The binding site on the bacterial large ribosomal subunit protein uL18 poses a problem of charge. Its helices, strands and loops are crowded with arginine and lysine, with a few hydrophobic side chains among them. A binder has to accommodate those positive charges while finding enough nonpolar surface to pack against.

Target sequence: MLSRNEKRKKIHRRIRKKISGTKERPRLSVYRSNGEIYGQVIDDVQGHTLLSVSSRTMKELKGTKTEKSKEVGKSLGKMAADKGITSVVFDRGGYLYHGRVKAFAEGAREGGLQF

Starting design, a 94-residue minibinder: QSEYDKMKDVLEKVIEYMNEEVALQVFDVLMEGEEEKDPKKVLKKLSKDTIDDLIENIEDVLGAAAEGEDYEPSFDDDELKMLKKVRKILKKLQ

Predicted starting complex, target first:
Amino acid sequence: MLSRNEKRKKIHRRIRKKISGTKERPRLSVYRSNGEIYGQVIDDVQGHTLLSVSSRTMKELKGTKTEKSKEVGKSLGKMAADKGITSVVFDRGGYLYHGRVKAFAEGAREGGLQF
Amino acid sequence: QSEYDKMKDVLEKVIEYMNEEVALQVFDVLMEGEEEKDPKKVLKKLSKDTIDDLIENIEDVLGAAAEGEDYEPSFDDDELKMLKKVRKILKKLQ
């Protein structure tokens, strides 16, 4: 049984399997807040964000948070395709693959990303 | 085991699916609440943004369990019942 301090350290500096992207297969990263979802395509070797999208900048979206997340993902996939990016590694950021995160990923696939 | 202790145990699992900063905030409130041991009073100390994030993670856990998804940590039936109770409290605090 872990002590309080050991539990807190586990939360604070979790050692996790690192998902890393390259120029040839960048990392598709997702972050969600209460009302918004954000996606980035990252070349971790160079430390550059190749493109980003969020529901915050797509103010005309209608529907549930889940439906909006799918449209944000689809927009990101299309933008990536325009830049010649088709193959990525999806990083769910510790979230469950469910709800808005799942919808975002499915949208990104509909937009042309492979992962 | 008290209702507060059951709540603390399931939320310690839920925060493993949250970002580190928010997870630490929830953890710290739960540890402070061990002297109070009143679920509503302890959860009321969370910010509204943290409450909303926690509700979404609980709903994702409940949805995944209903679909038979196998994630680690997993939740048994008693823990899922407790999460439903916690969700109800949190929604009143929104």
């Amino acid at each position: 049984m872990l002590s309080r301090n050991e539990k807190r350290k586990k939360i604070h500096r979790r050692i996790r399997k690192k998902i890393s992207g390259t120029k040839e297969r960048p990392r598709l990263s997702v972050y969600r807040s209460n009302g918004e979802i954000y996606g980035q395509v990252i070349d971790d070797v160079q430390g550059h964000t190749l493109l980003s999208v969020s529901s915050r900048t797509m103010k005309e979206l209608k529907g549930t948070k889940t439906e909006k997340s799918k449209e944000v993902g689809k927009s990101l996939g299309k933008m990536a395709a325009d830049k010649g990016i088709t193959s990525v590694v999806f990083d769910r950021g510790g979230y469950l693959y469910h709800g808005r995160v799942k919808a975002f990923a499915e949208g990104a696939r509909e937009g042309g990303l492979q992962f | 085991q008290s209702e507060y202790d059951k709540m603390k145990d399931v939320l310690e699992k839920v925060i493993e699916y949250m970002n580190e900063e928010v997870a630490l905030q929830v953890f710290d409130v739960l540890m402070e609440g061990e002297e109070e041991k009143d679920p509503k009073k302890v959860l009321k100390k969370l910010s509204k943004d943290t409450i909303d994030d926690l509700i979404e993670n609980i709903e994702d856990v409940l949805g995944a369990a209903a679909e038979g998804e196998d994630y680690e940590p997993s939740f048994d039936d008693d823990e899922l019942k407790m999460l439903k109770k916690v969700r109800k409290i949190l929604k009143k605090l929104q």

All structures and outcomes here are computed, with binding judged from predicted interfaces and never measured. Each mutant carries mutations in the binder and is compared with the reference, the best design so far, beginning with the starting design.

## Mutant 1: I15W and D60Y

The predicted effect of I15W with D60Y is strongly negative. In the reference, the binder's I15 in helix 1 packs against target I11, while D60 in helix 4 forms a salt bridge with target R32 and lies against L96 and H98. The mutant has no reliable placement on the target. Crowding by either ring, or the lost charge, could be responsible.

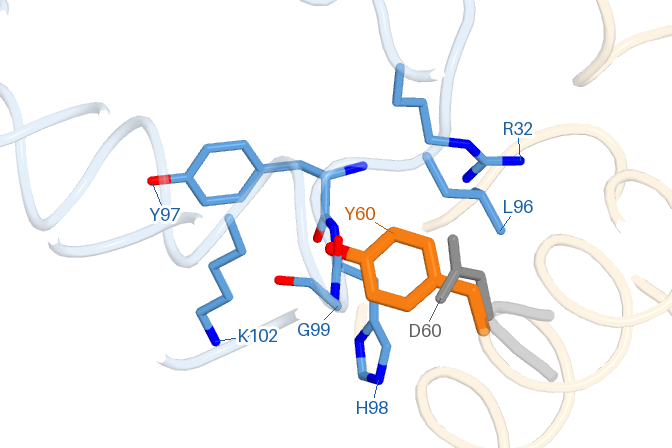
D60Y, overlaid on the reference pose near target R32, L96 and H98, with the old side chain gray, the new one orange and target residues blue. Each close-up shows one of several predicted models, with close polar atoms joined by dashes; some don't hold up in repeat predictions, and the text doesn't count them.

## Mutant 2: N19A and F27P

Pairing N19A with F27P has a large negative predicted effect. The binder's loop residue N19 only grazes target R14 and Y31, but F27 in helix 2 rests against target R4, K7, R8 and I11. Proline removes that broad ring and may kink the helix, a plausible reason why no dependable complex emerges.

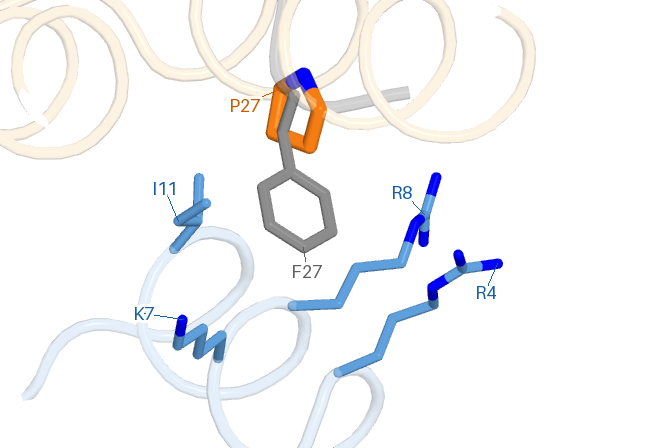
F27P, overlaid on the reference pose, with target R4, K7, R8 and I11.

## Mutant 3: F27I and Y71R

For F27I and Y71R, the predicted effect is sharply negative. Isoleucine stays hydrophobic but lacks the flat face of F27. The binder's loop residue Y71 packs on target L96 and hydrogen-bonds to the backbone of Y97; arginine there brings positive charge toward an already positive surface. Either change might explain the uncertain pose.

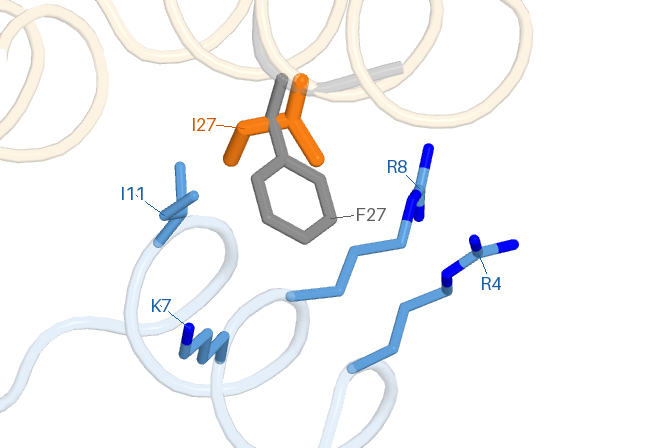
F27I, superimposed on the reference pose beside target R4, K7, R8 and I11.

## Mutant 4: D28W and D53W

D28W and D53W together give a strongly negative predicted effect. The binder's D28 in helix 2 pairs with target R8, and D53 in helix 4 with target R32. Tryptophan can stack on arginine but cannot offset its charge, so the model's failure to settle on a pose may reflect the loss of these salt bridges.

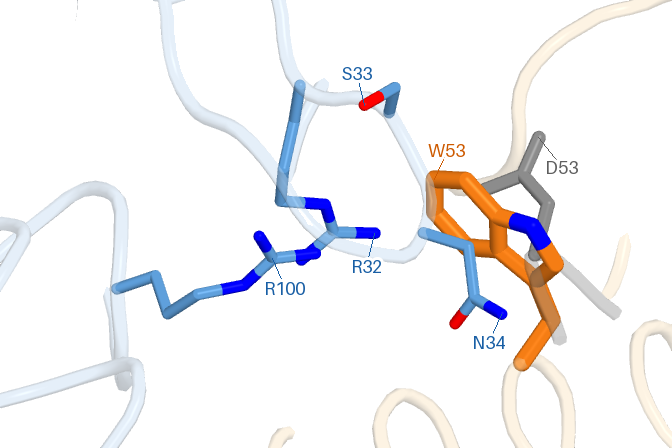
D53W, with target R32, N34 and R100.

## Mutant 5: F27Y and D49N

With F27Y and D49N, the predicted effect is heavily negative. Tyrosine adds just a hydroxyl to the ring that packs along the target helix, and the binder's D49 in helix 4 only brushes target N34. Yet the pose becomes unreliable. A poorly accommodated hydroxyl or reduced negative charge could contribute, but the contacts offer no clear explanation.

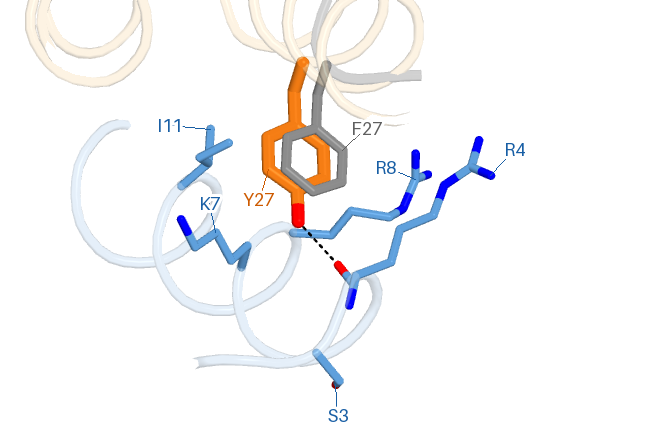
F27Y, next to target R4, K7, R8 and I11.

## Mutant 6: L24M and D53H

A large negative predicted effect follows L24M and D53H. The binder's L24 in helix 2 fits against target R8, I11 and H12, and methionine offers a longer, more flexible substitute. Histidine at 53 removes a carboxylate that pairs with target R32. With no trustworthy pose, altered packing and lost charge both remain possible causes.

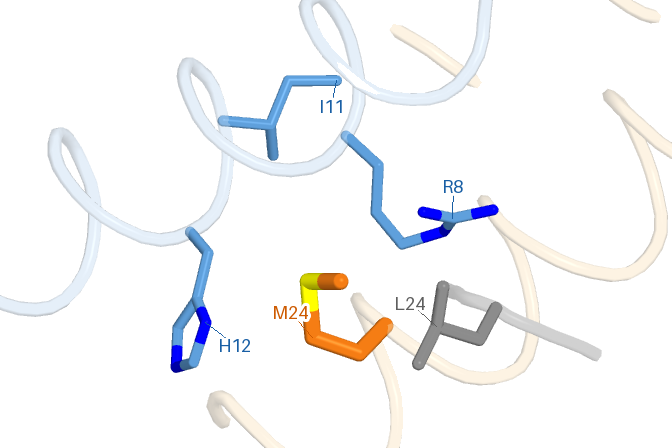
L24M, alongside target R8, I11 and H12.

## Mutant 7: E34M and E67Q

The predicted effect is strongly negative when E34M joins E67Q. The binder's E34 in helix 2 forms a salt bridge with target R4, while E67 in helix 4 sits at the fringe of target H98 and K102. Both mutations neutralize an acid, and the binder's position becomes uncertain, suggesting that even peripheral charge may matter.

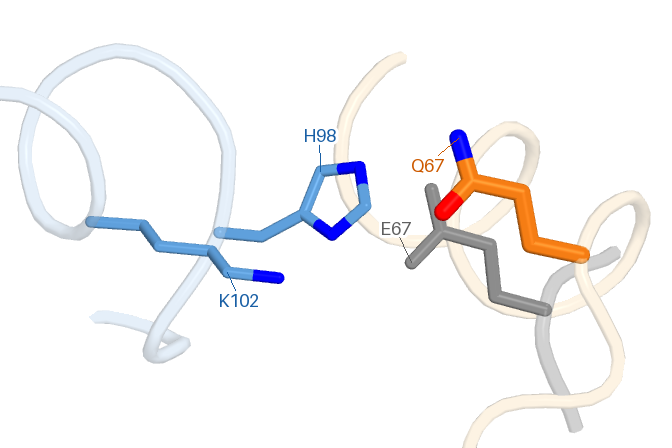
E67Q, overlaid on the reference pose near target H98 and K102.

## Mutant 8: D60N and A64P

Combining D60N and A64P, both in helix 4, has a markedly negative predicted effect. Asparagine keeps the shape of D60 but cannot form its salt bridge with target R32. The binder's A64 makes only glancing contact with target H98, though proline there may distort the helix. No convincing complex is modelled.

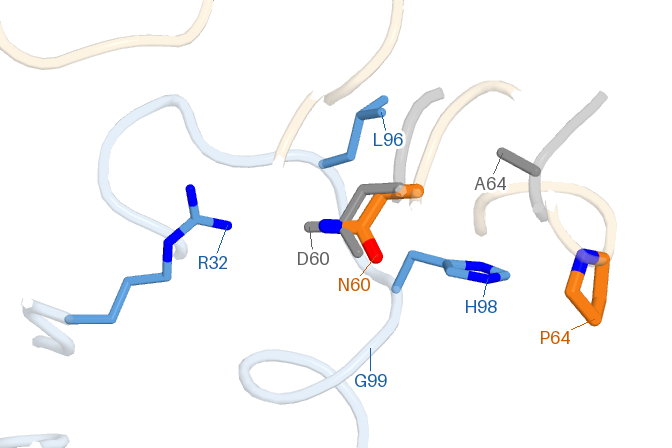
D60N and A64P, superimposed on the reference pose with target R32, L96 and H98.

## Mutant 9: E12D and N57W

E12D with N57W produces a strongly negative predicted effect. In helix 1, aspartate shortens the side chain that reaches target K7 for a salt bridge. In helix 4, tryptophan replaces a small amide hydrogen-bonded to target R32. Shorter reach or added bulk could account for the lack of a settled pose.

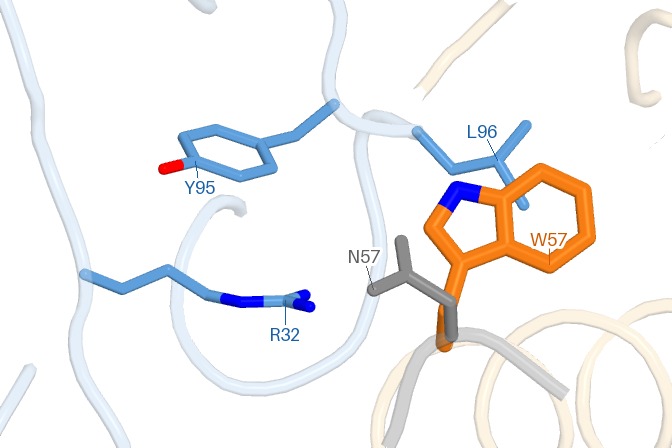
N57W, overlaid on the reference pose near target R32, Y95 and L96.

## Mutant 10: L24I and D60Q

For L24I and D60Q, the predicted effect is negative by a wide margin. Isoleucine moves the branch point of the side chain facing target R8, I11 and H12, and glutamine removes a charge beside target R32. The placement is unreliable, as with the other uncharged replacements for D60, although each came with a second mutation.

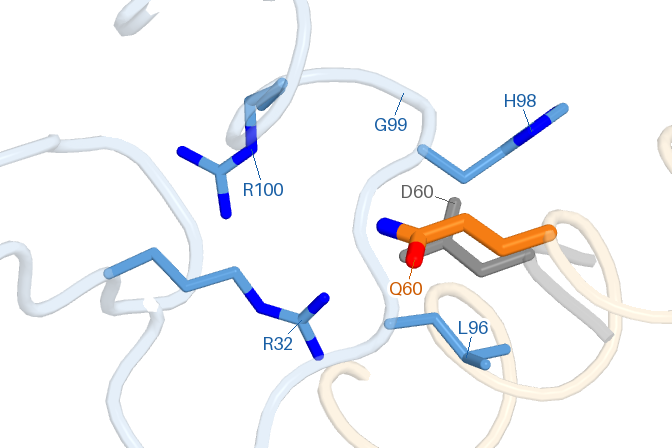
D60Q, laid onto the reference pose with target R32, L96 and H98.

## Mutant 11: V22N and D76S

V22N and D76S have a strongly positive predicted effect. Neither binder position, 22 in helix 2 or 76 in a loop, contacts the target steadily before or after. Elsewhere, the binder's N19 gains packing on target Y31 and a hydrogen bond to the backbone of R32, and binder E16 gains a salt bridge with target R14. Binder M18 loses its backbone hydrogen bond to R14, and E34 its salt bridge with target R4.

The benefit seems indirect, perhaps from a shift in the loop just before position 22. This mutant becomes the reference, with both mutations carried forward.

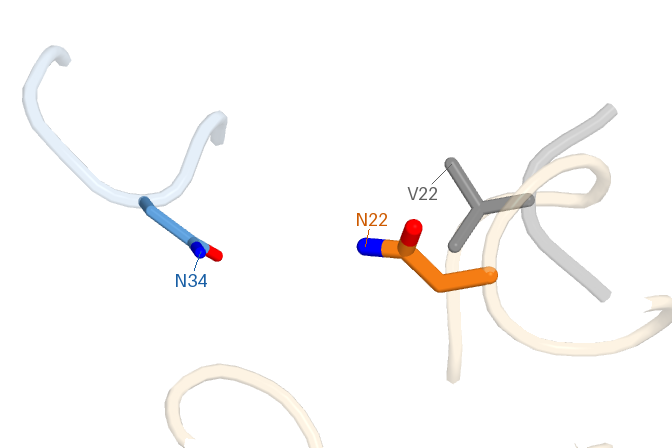
V22N, shown with target N34.

## Mutant 12: E20I and L24F

The predicted effect of E20I and L24F, both in helix 2, is strongly negative. The binder's E20 hydrogen-bonds to target H12 and packs on target H12 and I15; isoleucine trades all this for contact with target I11. Phenylalanine at 24 keeps leucine's contacts with target R8 and I11 and adds H12. The extra nonpolar bulk may fit poorly or fail to compensate for the lost polar contact.

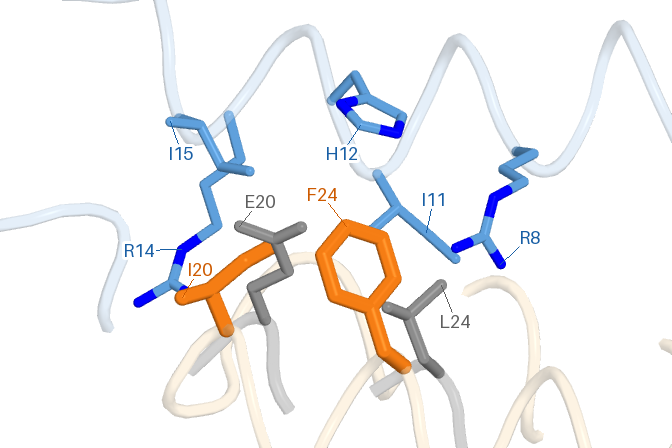
E20I and L24F, with target R8, I11, H12 and I15.

## Mutant 13: E56D and N57D

E56D and N57D, in helix 4, are predicted to be roughly neutral. D56 keeps the salt bridge to target R100 and adds one to K65, but gives up packing on R32. D57 turns a hydrogen bond with target R32 into a salt bridge. Other contacts shift too: binder E16 loses its pairing with target R14, and N19 its hydrogen bond to target Y95. Gains and losses apparently cancel, and the reference stands.

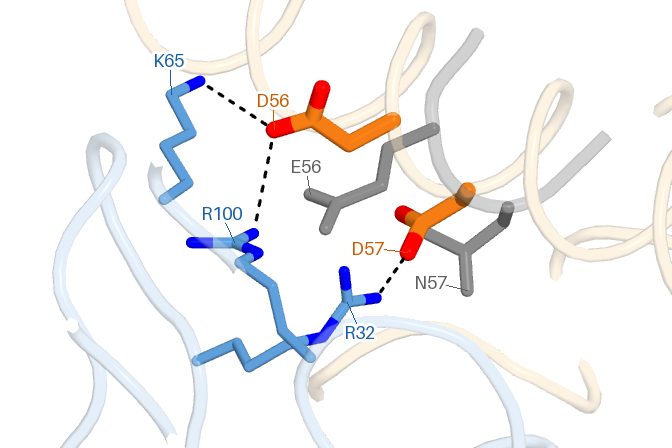
E56D and N57D, with target R32, K65 and R100.

## Mutant 14: Y17T and M31Y

With Y17T and M31Y, the predicted effect is plainly negative. In helix 1, threonine keeps the contact with target L96 and also touches Y95. In helix 2, the new tyrosine still packs on target R4 and adds a hydrogen bond to K7. Binder E16 loses its salt bridge with target R14, while binder K8 is no longer close to the like charge of target K7. These contacts do not clearly explain the decline, though threonine may cover less surface than the ring it replaces.

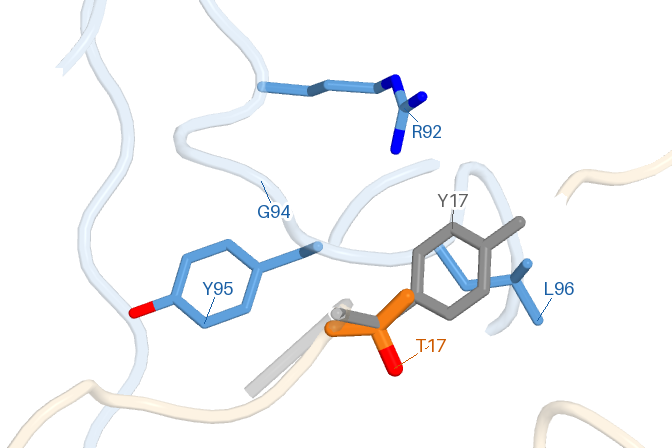
Y17T, near target Y95 and L96.

## Mutant 15: L24Y and N57P

L24Y plus N57P has a large negative predicted effect. Tyrosine puts a bulky, polar-tipped ring where leucine meets target R8 and I11. Proline removes the amide that hydrogen-bonds to target R32 and may disrupt helix 4. Either could leave the binder without a well-defined pose.

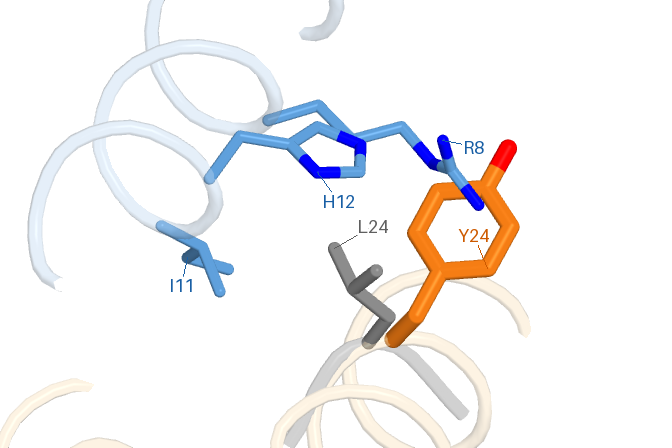
L24Y, overlaid on the reference pose beside target R8, I11 and H12.

## Mutant 16: E21P and S76D

For E21P and S76D, the predicted effect is clearly positive. Neither binder position has a steady target contact in either design. Proline near the start of helix 2, where it is usually well tolerated, may stiffen the adjoining turn, while S76D restores the original loop aspartate. Binder K8 loses its unfavorable proximity to target K7, and E16 its salt bridge with target R14, but both also happen in mutant 14 and cannot alone explain the gain. This mutant becomes the reference.

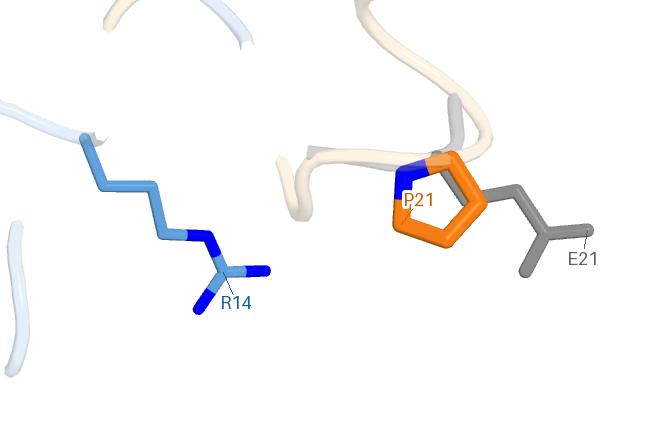
E21P, shown with target R14.

## Mutant 17: L24Q and D53E

The predicted effect turns out strongly negative for L24Q and D53E. Glutamine places a polar amide against target I11 and R8. Glutamate keeps the charge that pairs with target R32 but extends it by a carbon. The pose is no longer credible, suggesting that nonpolar fit at 24, exact reach at 53, or both are important.

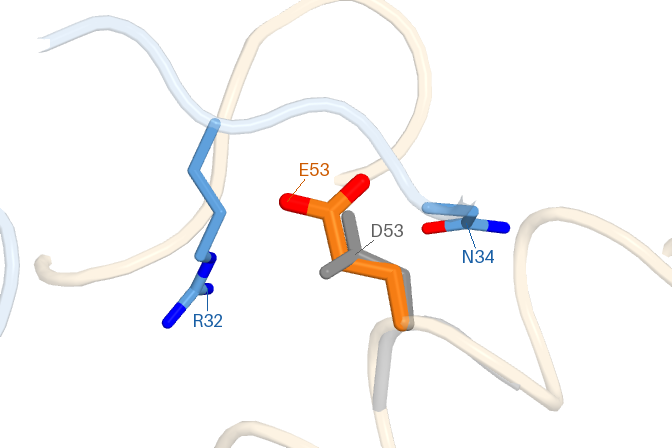
D53E, superimposed on the reference pose near target R32 and N34.

## The resulting design

Mutant 16 is the best overall, with a confidently modelled interface and predicted binding far better than at the start. It differs from the starting design only by E21P and V22N, so the serine at 76 is not required for an improvement.

Final sequence: QSEYDKMKDVLEKVIEYMNEPNALQVFDVLMEGEEEKDPKKVLKKLSKDTIDDLIENIEDVLGAAAEGEDYEPSFDDDELKMLKKVRKILKKLQ

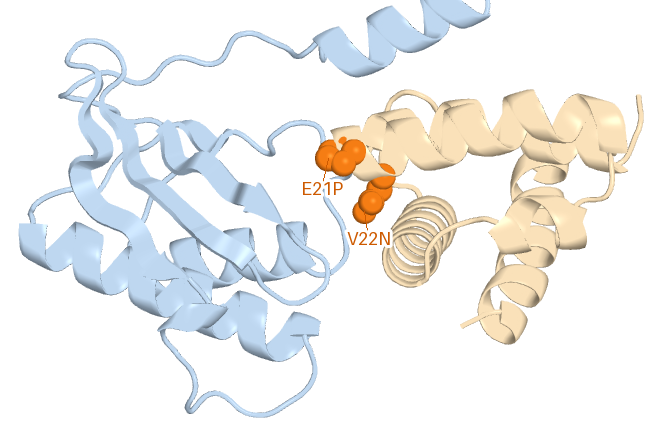
The final complex, with the target pale blue, the binder pale orange and the side chains changed from the start as orange spheres.

## What the target asks of a binder

The predictions favor compact hydrophobic packing bordered by acids. Because mutations came in pairs, each positional preference is an inference. Along the target helix bearing R4, K7, R8 and I11, they favor the binder's phenylalanine at 27 and leucine at 24, supported by I15 and M31. Binder E12 and D28 pair with target K7 and R8, and E20 hydrogen-bonds to target H12.

Target R32 calls for short acidic or polar side chains: binder D53, D60 and N57, with aspartate at 57 tolerated alongside E56D. Binder E56 pairs with target R100, and E67 and E69 with K102. Target L96 is covered by binder Y17, V61, A64 and Y71, while binder N19 meets target Y31, Y95 and the R32 backbone.

The predictions argue against neutralizing interface acids, swapping small contact residues for large rings, placing proline within a contacting helix, or making even conservative changes at 24 and 27. They favor keeping those contacts, with proline and asparagine at the non-contacting positions 21 and 22 near the start of helix 2.